How can one protein surface complement a site that mixes opposite charges with greasy side chains? The target, a cupin domain-containing protein from Oceanospirillaceae, offers strands bearing arginine, lysine and aspartate beside loops rich in aromatic rings and proline. A binder has to cover the nonpolar parts while accommodating polar groups that would otherwise sit in water.

Target sequence, possibly one domain of the protein: MTRIDLIKMEGARVARISLAPGEISPNHYHTEVVENVVCLAGKLEIRFDDSSKTEVLVPGNIYEIKPEEPHFLINLCDSTSEYLLVQKGAYDFVPAQ

Starting binder, a nanobody: QVQLVESGGGLVQAGGSLRLSCAASGFTVRDYEMYWYRQAPGKEREWVAAIAANIDFGEYADSVKGRFTISRDNAKNTVYLQMNSLKPEDTAVYYCYVWVNRDYWGQGTQVTVSA

Predicted complex (target, then binder):
Amino acid sequence: MTRIDLIKMEGARVARISLAPGEISPNHYHTEVVENVVCLAGKLEIRFDDSSKTEVLVPGNIYEIKPEEPHFLINLCDSTSEYLLVQKGAYDFVPAQ
Amino acid sequence: QVQLVESGGGLVQAGGSLRLSCAASGFTVRDYEMYWYRQAPGKEREWVAAIAANIDFGEYADSVKGRFTISRDNAKNTVYLQMNSLKPEDTAVYYCYVWVNRDYWGQGTQVTVSA
């Protein structure tokens, strides 16, 4: 997983993230951050710990993840997938298992 | 073989300063967001600070803002936590953390702040 931070300021973060085939993002949540995941290339799946709920994103799709929702992303492609991560709120990072 | 090794903990009086180090191997610290966590006796592990990938931008828990500074030295592949104006409430084991392809945690370093 590679990460390029585009904007970082108090209360706001924007990053471009690339996942190689078979890569996943960390399973985690935030206590106050609202995240928007914008698919830029490839195909992504968002999985949530608490519900068998999943969301599949193709380029141009946007999904909002609320605070206190443990989740991770999976690249569903045989090539690199990319997404924009847009975060608003007081930052923390809580790893989940 | 990602490894994280914390050092620099110790006993310090309230109001004092301490610098923790996290020496990393198996990846380049500049390319990853790096984190510090702490765990006080009888409490859950809590986030303390993060440093952005590729830029020198730190974020901090409210309890440490203005007192702690996270930084990195790319030549040494090491992340630091500068802790100033230490309080007894800062007493904890401090852990370095990174996600490369999975979670990696250091073994931790003890910080004890006496009144």

All structures and binding effects described here are calculated, and none is measured. Residues are numbered sequentially along each chain, without an antibody numbering scheme. Each mutant is built on and compared with the template, the best design so far.

In the starting model, the binder's CDR2 loop lies along the target's R3 to M9 stretch, and binder E33 and E59 pair with target K8 and R13. Binder Y35, Y37, W47, Y97 and W105 meet the target's Y91 to P95 loop, while binder W99 covers target M1, I24, S25 and P26.

What does F57Y do in the binder's CDR2?

Prediction: Binding is essentially unchanged. Both rings rest against target K8 and M9, and the added hydroxyl finds no new partner. The template keeps F57.

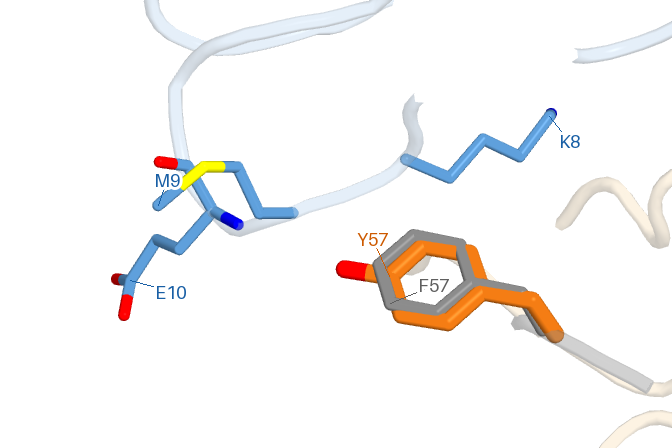
F57Y beside target K8, M9 and E10, with the old side chain in gray, the new one in orange and target residues in blue. These views use one predicted model apiece and draw its polar contacts as dashes; the text goes by what most predictions agree on, which may be fewer bonds.

How do Y32L and Y35E in CDR1 fare together with F57H in CDR2?

Prediction: The calculation strongly disfavors them and finds no reliable binding pose. In the template, Y32 only grazes target M1, Y35 lies against target F93, and F57 covers target K8 and M9. A carboxylate beside the F93 ring is plausibly costly, but the three effects cannot be separated.

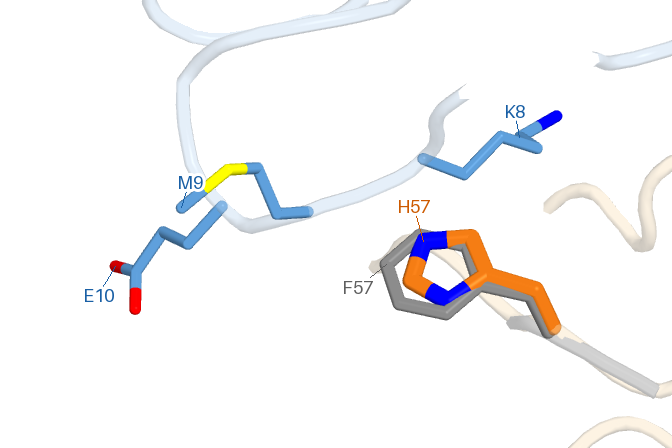
F57H laid onto the template's pose, near target K8, M9 and E10.

What follows from reversing a CDR1 charge with E33K?

Prediction: A large loss, with no dependable pose. Binder E33 forms salt bridges with target K8 and R13, although it also sits near the like charge of target D5. Lysine probably turns attraction to those basic residues into repulsion.

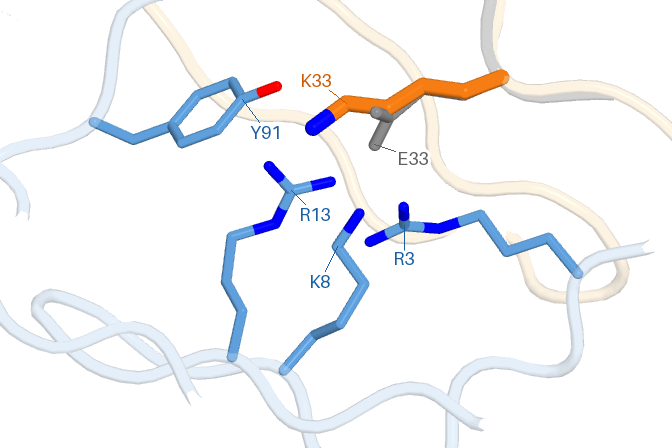
E33K laid onto the template's pose, among target R3, K8, R13 and Y91.

What happens when Y35F removes a hydroxyl from CDR1?

Prediction: The mutation is favored. Either ring packs against target F93, so the contacts alone do not explain the gain. Phenylalanine may keep the aromatic packing while avoiding the cost of burying a hydroxyl. Y35F joins the template.

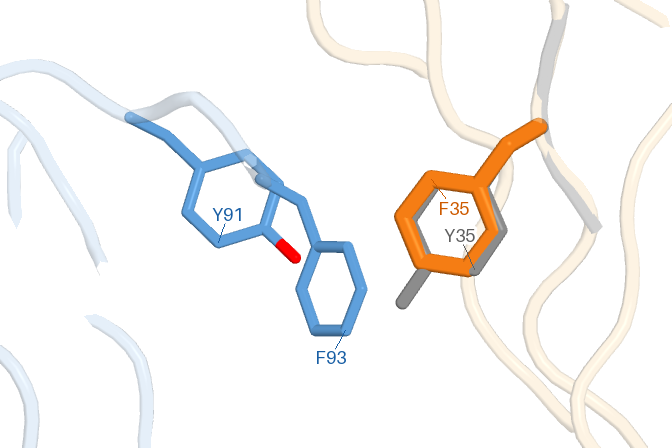
Y35F next to target Y91 and F93.

What is the effect of Y32E and F35V in CDR1, combined with Y97R in CDR3?

Prediction: A large loss, and the complex can no longer be modelled with confidence. Binder Y32 has only marginal contact with target M1, but F35 and Y97 both cover target F93, and Y97 also meets P95. Exchanging these rings for a small side chain and a charged one may leave that nonpolar patch poorly covered, though no single mutation can be blamed.

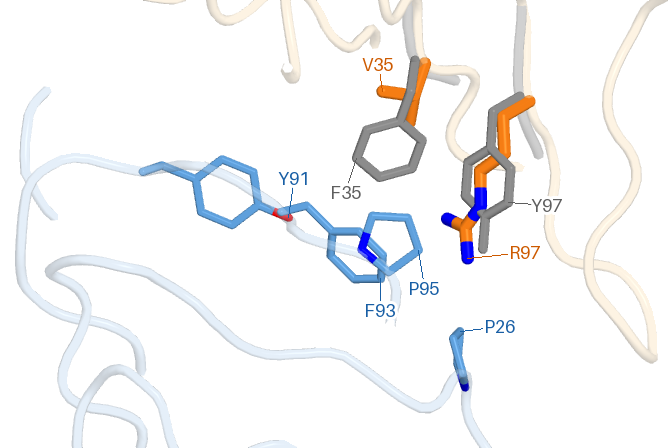
Y97R and F35V with target P26, Y91, F93 and P95.

How does the larger side chain of A52W fare in CDR2?

Prediction: It is disfavored. Alanine touches target K8, and tryptophan reaches D5 as well, but a hydrogen bond that binder E33 makes to target Y91 in the current template disappears. The bulky ring may disturb the neighboring polar groups, offsetting its extra contact. A52 stays.

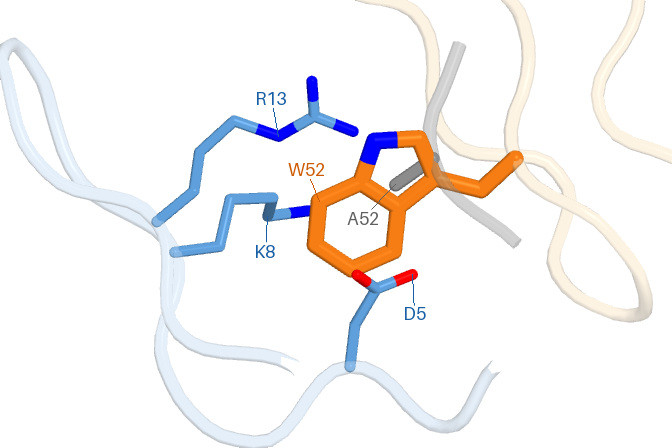
A52W beside target D5, K8 and R13.

What does E59W change in CDR2?

Prediction: Binding weakens. Binder E59 forms salt bridges with target K8 and R13 and packs against Y91. Tryptophan touches all three but cannot pair with the charges, a likely source of the loss. Binder E33 also loses its hydrogen bond to target Y91, and binder A52 its contact with target K8.

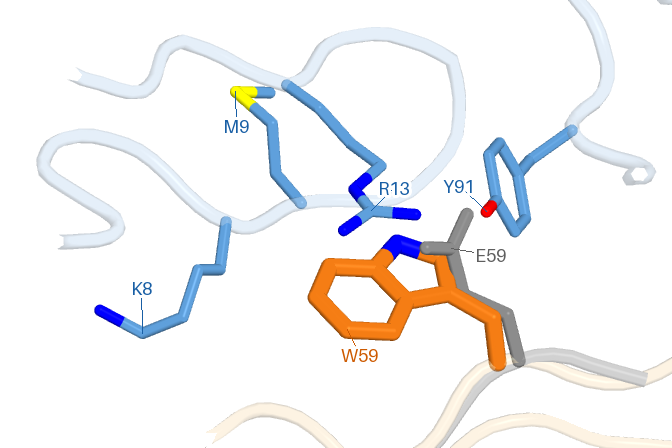
E59W with target K8, M9, R13 and Y91.

What about V100M in CDR3?

Prediction: The calculation gives a large loss and no trustworthy pose. Binder V100 scarcely reaches target M1, so its contacts do not account for this. The branched valine might help shape the loop that presents neighboring W99.

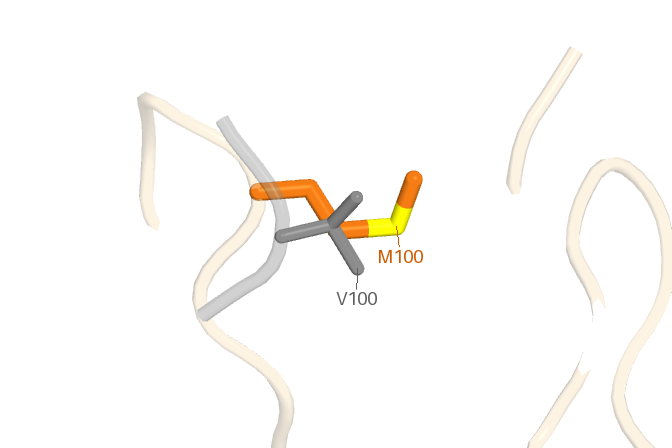
V100M, with no target residue close enough to be drawn.

How does CDR2 respond to A53R, N54V and I55H together?

Prediction: The mutant is heavily disfavored, with its placement left uncertain. In the template, the A53 backbone hydrogen-bonds to target D5, N54 brushes target R3 and I4, and I55 packs against target D5 and K8. Larger or differently shaped side chains may upset this close fit to the strand, but their individual roles are unresolved.

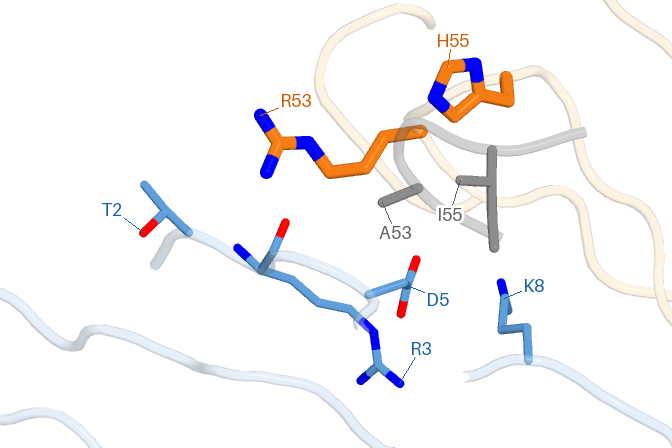
A53R and I55H near target T2, R3, D5 and K8.

What does E59L, an aliphatic replacement in CDR2, do?

Prediction: The result is a loss. Leucine packs against target R13 and Y91 but gives up the salt bridges to K8 and R13. As with tryptophan, binder E33 no longer bonds to target Y91 and binder A52 no longer touches target K8. Nonpolar packing again seems a poor substitute for the charge.

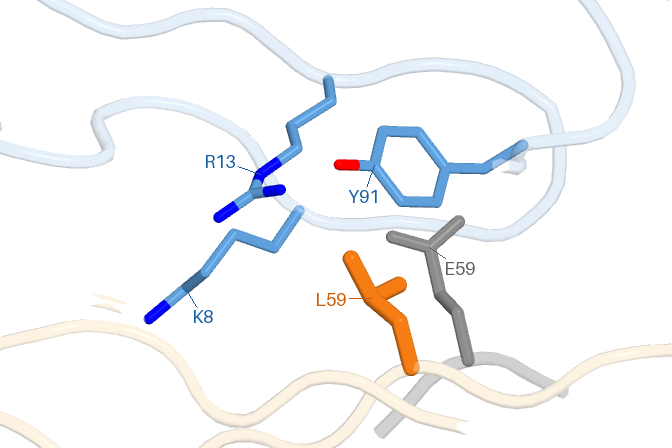
E59L beside target K8, R13 and Y91.

What comes of combining I55V in CDR2 with W99S and V100M in CDR3?

Prediction: Binding falls sharply, and no convincing pose emerges. Valine shortens the side chain that meets target D5 and K8, and serine removes the broad ring covering target M1 and I24 to P26. However, V100M, at the fringe near M1, is strongly disfavored alone, so this mutant cannot show how much W99 matters.

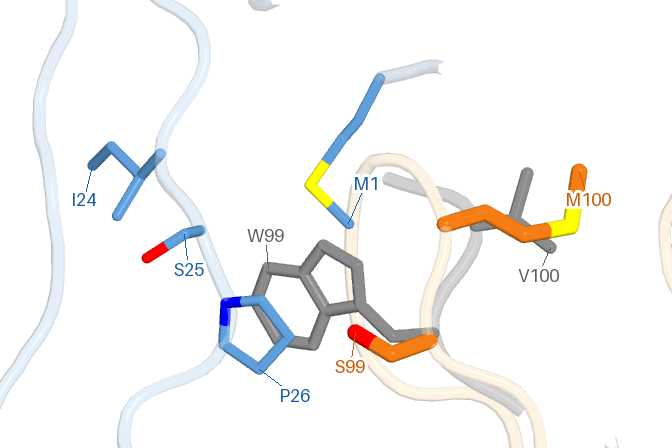
W99S and V100M with target M1, I24, S25 and P26.

How does E59Y, a ring with a polar tip, perform in CDR2?

Prediction: It is strongly disfavored. Tyrosine packs against target K8, R13 and Y91 and even hydrogen-bonds to R13, but the salt bridges are gone. All three uncharged replacements thus point to a need for the carboxylate. The contacts do not reveal why tyrosine costs the most.

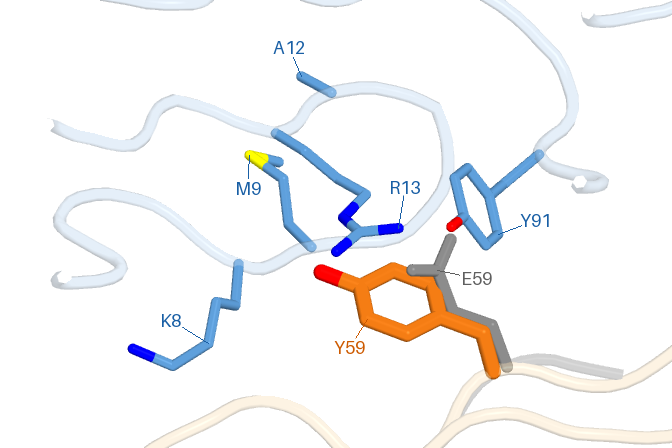
E59Y among target K8, M9, A12, R13 and Y91.

What is the effect of A53T in CDR2?

Prediction: A gain. Threonine retains the backbone hydrogen bond to target D5, adds another bond to that residue and packs against target R3. Binder N54 now also rests on target I4 and D5. A small side chain with a hydroxyl appears to suit this polar strand, enough to outweigh losing the bond between binder E33 and target Y91. A53T is carried forward.

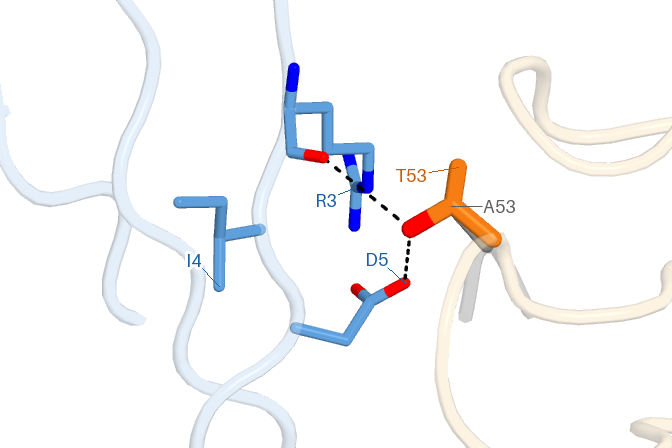
A53T alongside target R3, I4 and D5.

What does I55L do in the same loop?

Prediction: The calculation shows no real difference. Isoleucine in the current template touches target D5, while leucine reaches both D5 and K8. Either shape seems acceptable, and the template keeps I55.

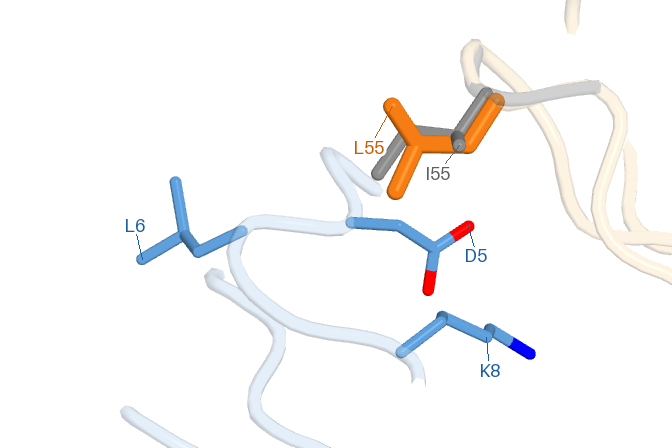
I55L near target D5, L6 and K8.

And if I55L is accompanied by Y32V and E33Q in CDR1?

Prediction: The combination is favored. Binder position 32 has no persistent target contact before or after, and L55 again meets target D5 and K8. At position 33, glutamate's salt bridges with target R3, K8 and R13 give way to a hydrogen bond from glutamine to target Y91, while packing on R3 remains.

A neutral amide may be cheaper to bury than a carboxylate, without the repulsion expected for lysine. Since I55L alone makes little difference, the CDR1 mutations are plausible contributors, but neither is tested separately. All three enter the template.

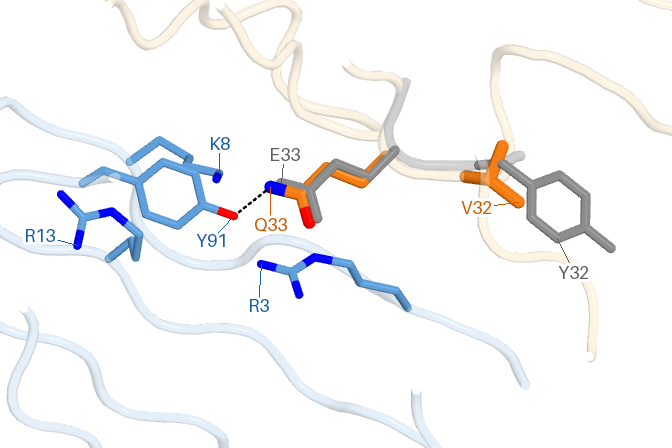
E33Q and Y32V with target R3, K8, R13 and Y91.

How do Q33H and F35L in CDR1 combine with E59Q in CDR2?

Prediction: They bring a large loss and leave the pose in doubt. The mutations alter Q33's contacts with target R3 and Y91, remove the ring against target F93, and neutralize the salt bridge partner of target R13. Losing that charge fits the earlier results at position 59, though any of the three could contribute.

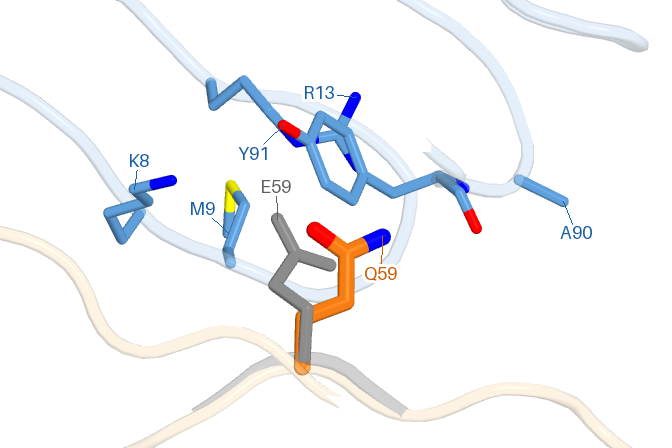
E59Q laid onto the template's pose, near target K8, M9, R13, A90 and Y91.

What does F35R do in CDR1?

Prediction: Arginine is strongly disfavored, and no pose is well supported. It replaces the ring packed against target F93 with a flexible, charged side chain that is probably costly to bury there. The template keeps F35.

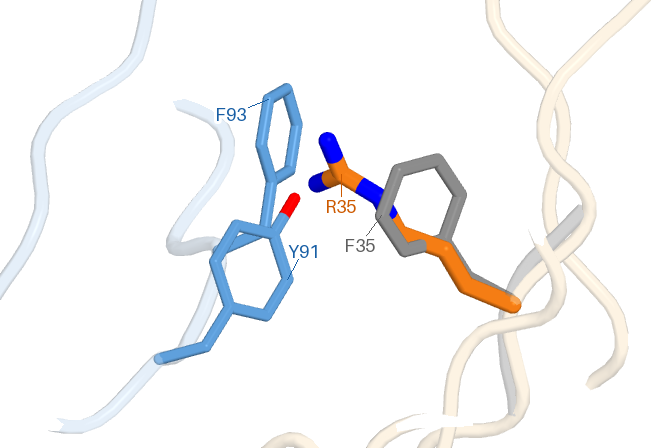
F35R laid onto the template's pose, beside target Y91 and F93.

The best design overall carries Y32V, E33Q, Y35F, A53T and I55L. It shows a large predicted gain over the starting nanobody, although its modelled interface is only moderately confident.

Final sequence: QVQLVESGGGLVQAGGSLRLSCAASGFTVRDVQMFWYRQAPGKEREWVAAIATNLDFGEYADSVKGRFTISRDNAKNTVYLQMNSLKPEDTAVYYCYVWVNRDYWGQGTQVTVSA

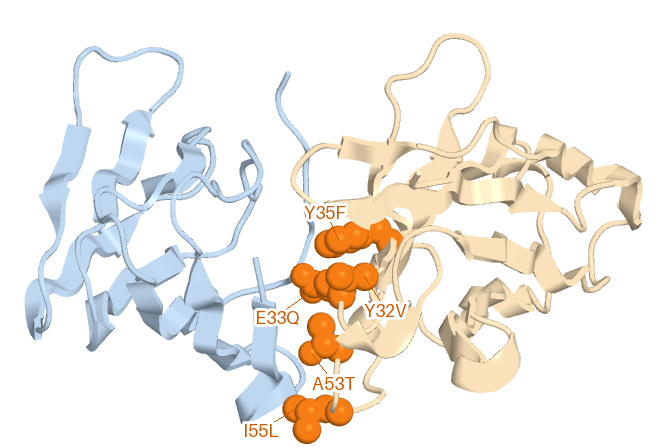
The whole final complex, with the target in pale blue, the binder in pale orange and side chains that differ from the start as orange spheres.

For this target, the predictions favor aromatic cover over its Y91 to P95 loop. Binder position 35 does best as phenylalanine against target F93, surrounded by Y37, W47, Y97 and W105, while W99 covers target M1 and I24 to P26. Those other rings are supported by their modelled contacts, as none is mutated alone.

On the charged strands, the predictions favor glutamate at binder position 59 facing target R13, and threonine at 53 bonding to target D5. Binder K65 also pairs with target E10, though it is untested. Position 33 accepts neutral glutamine, at least alongside V32 and L55. Position 52 prefers small alanine to tryptophan, 55 takes isoleucine or leucine, and 57 takes phenylalanine or tyrosine.

The calculations argue against positive charge at binder positions 33 and 35, bulk at 52, uncharged replacements at 59, and methionine in place of V100.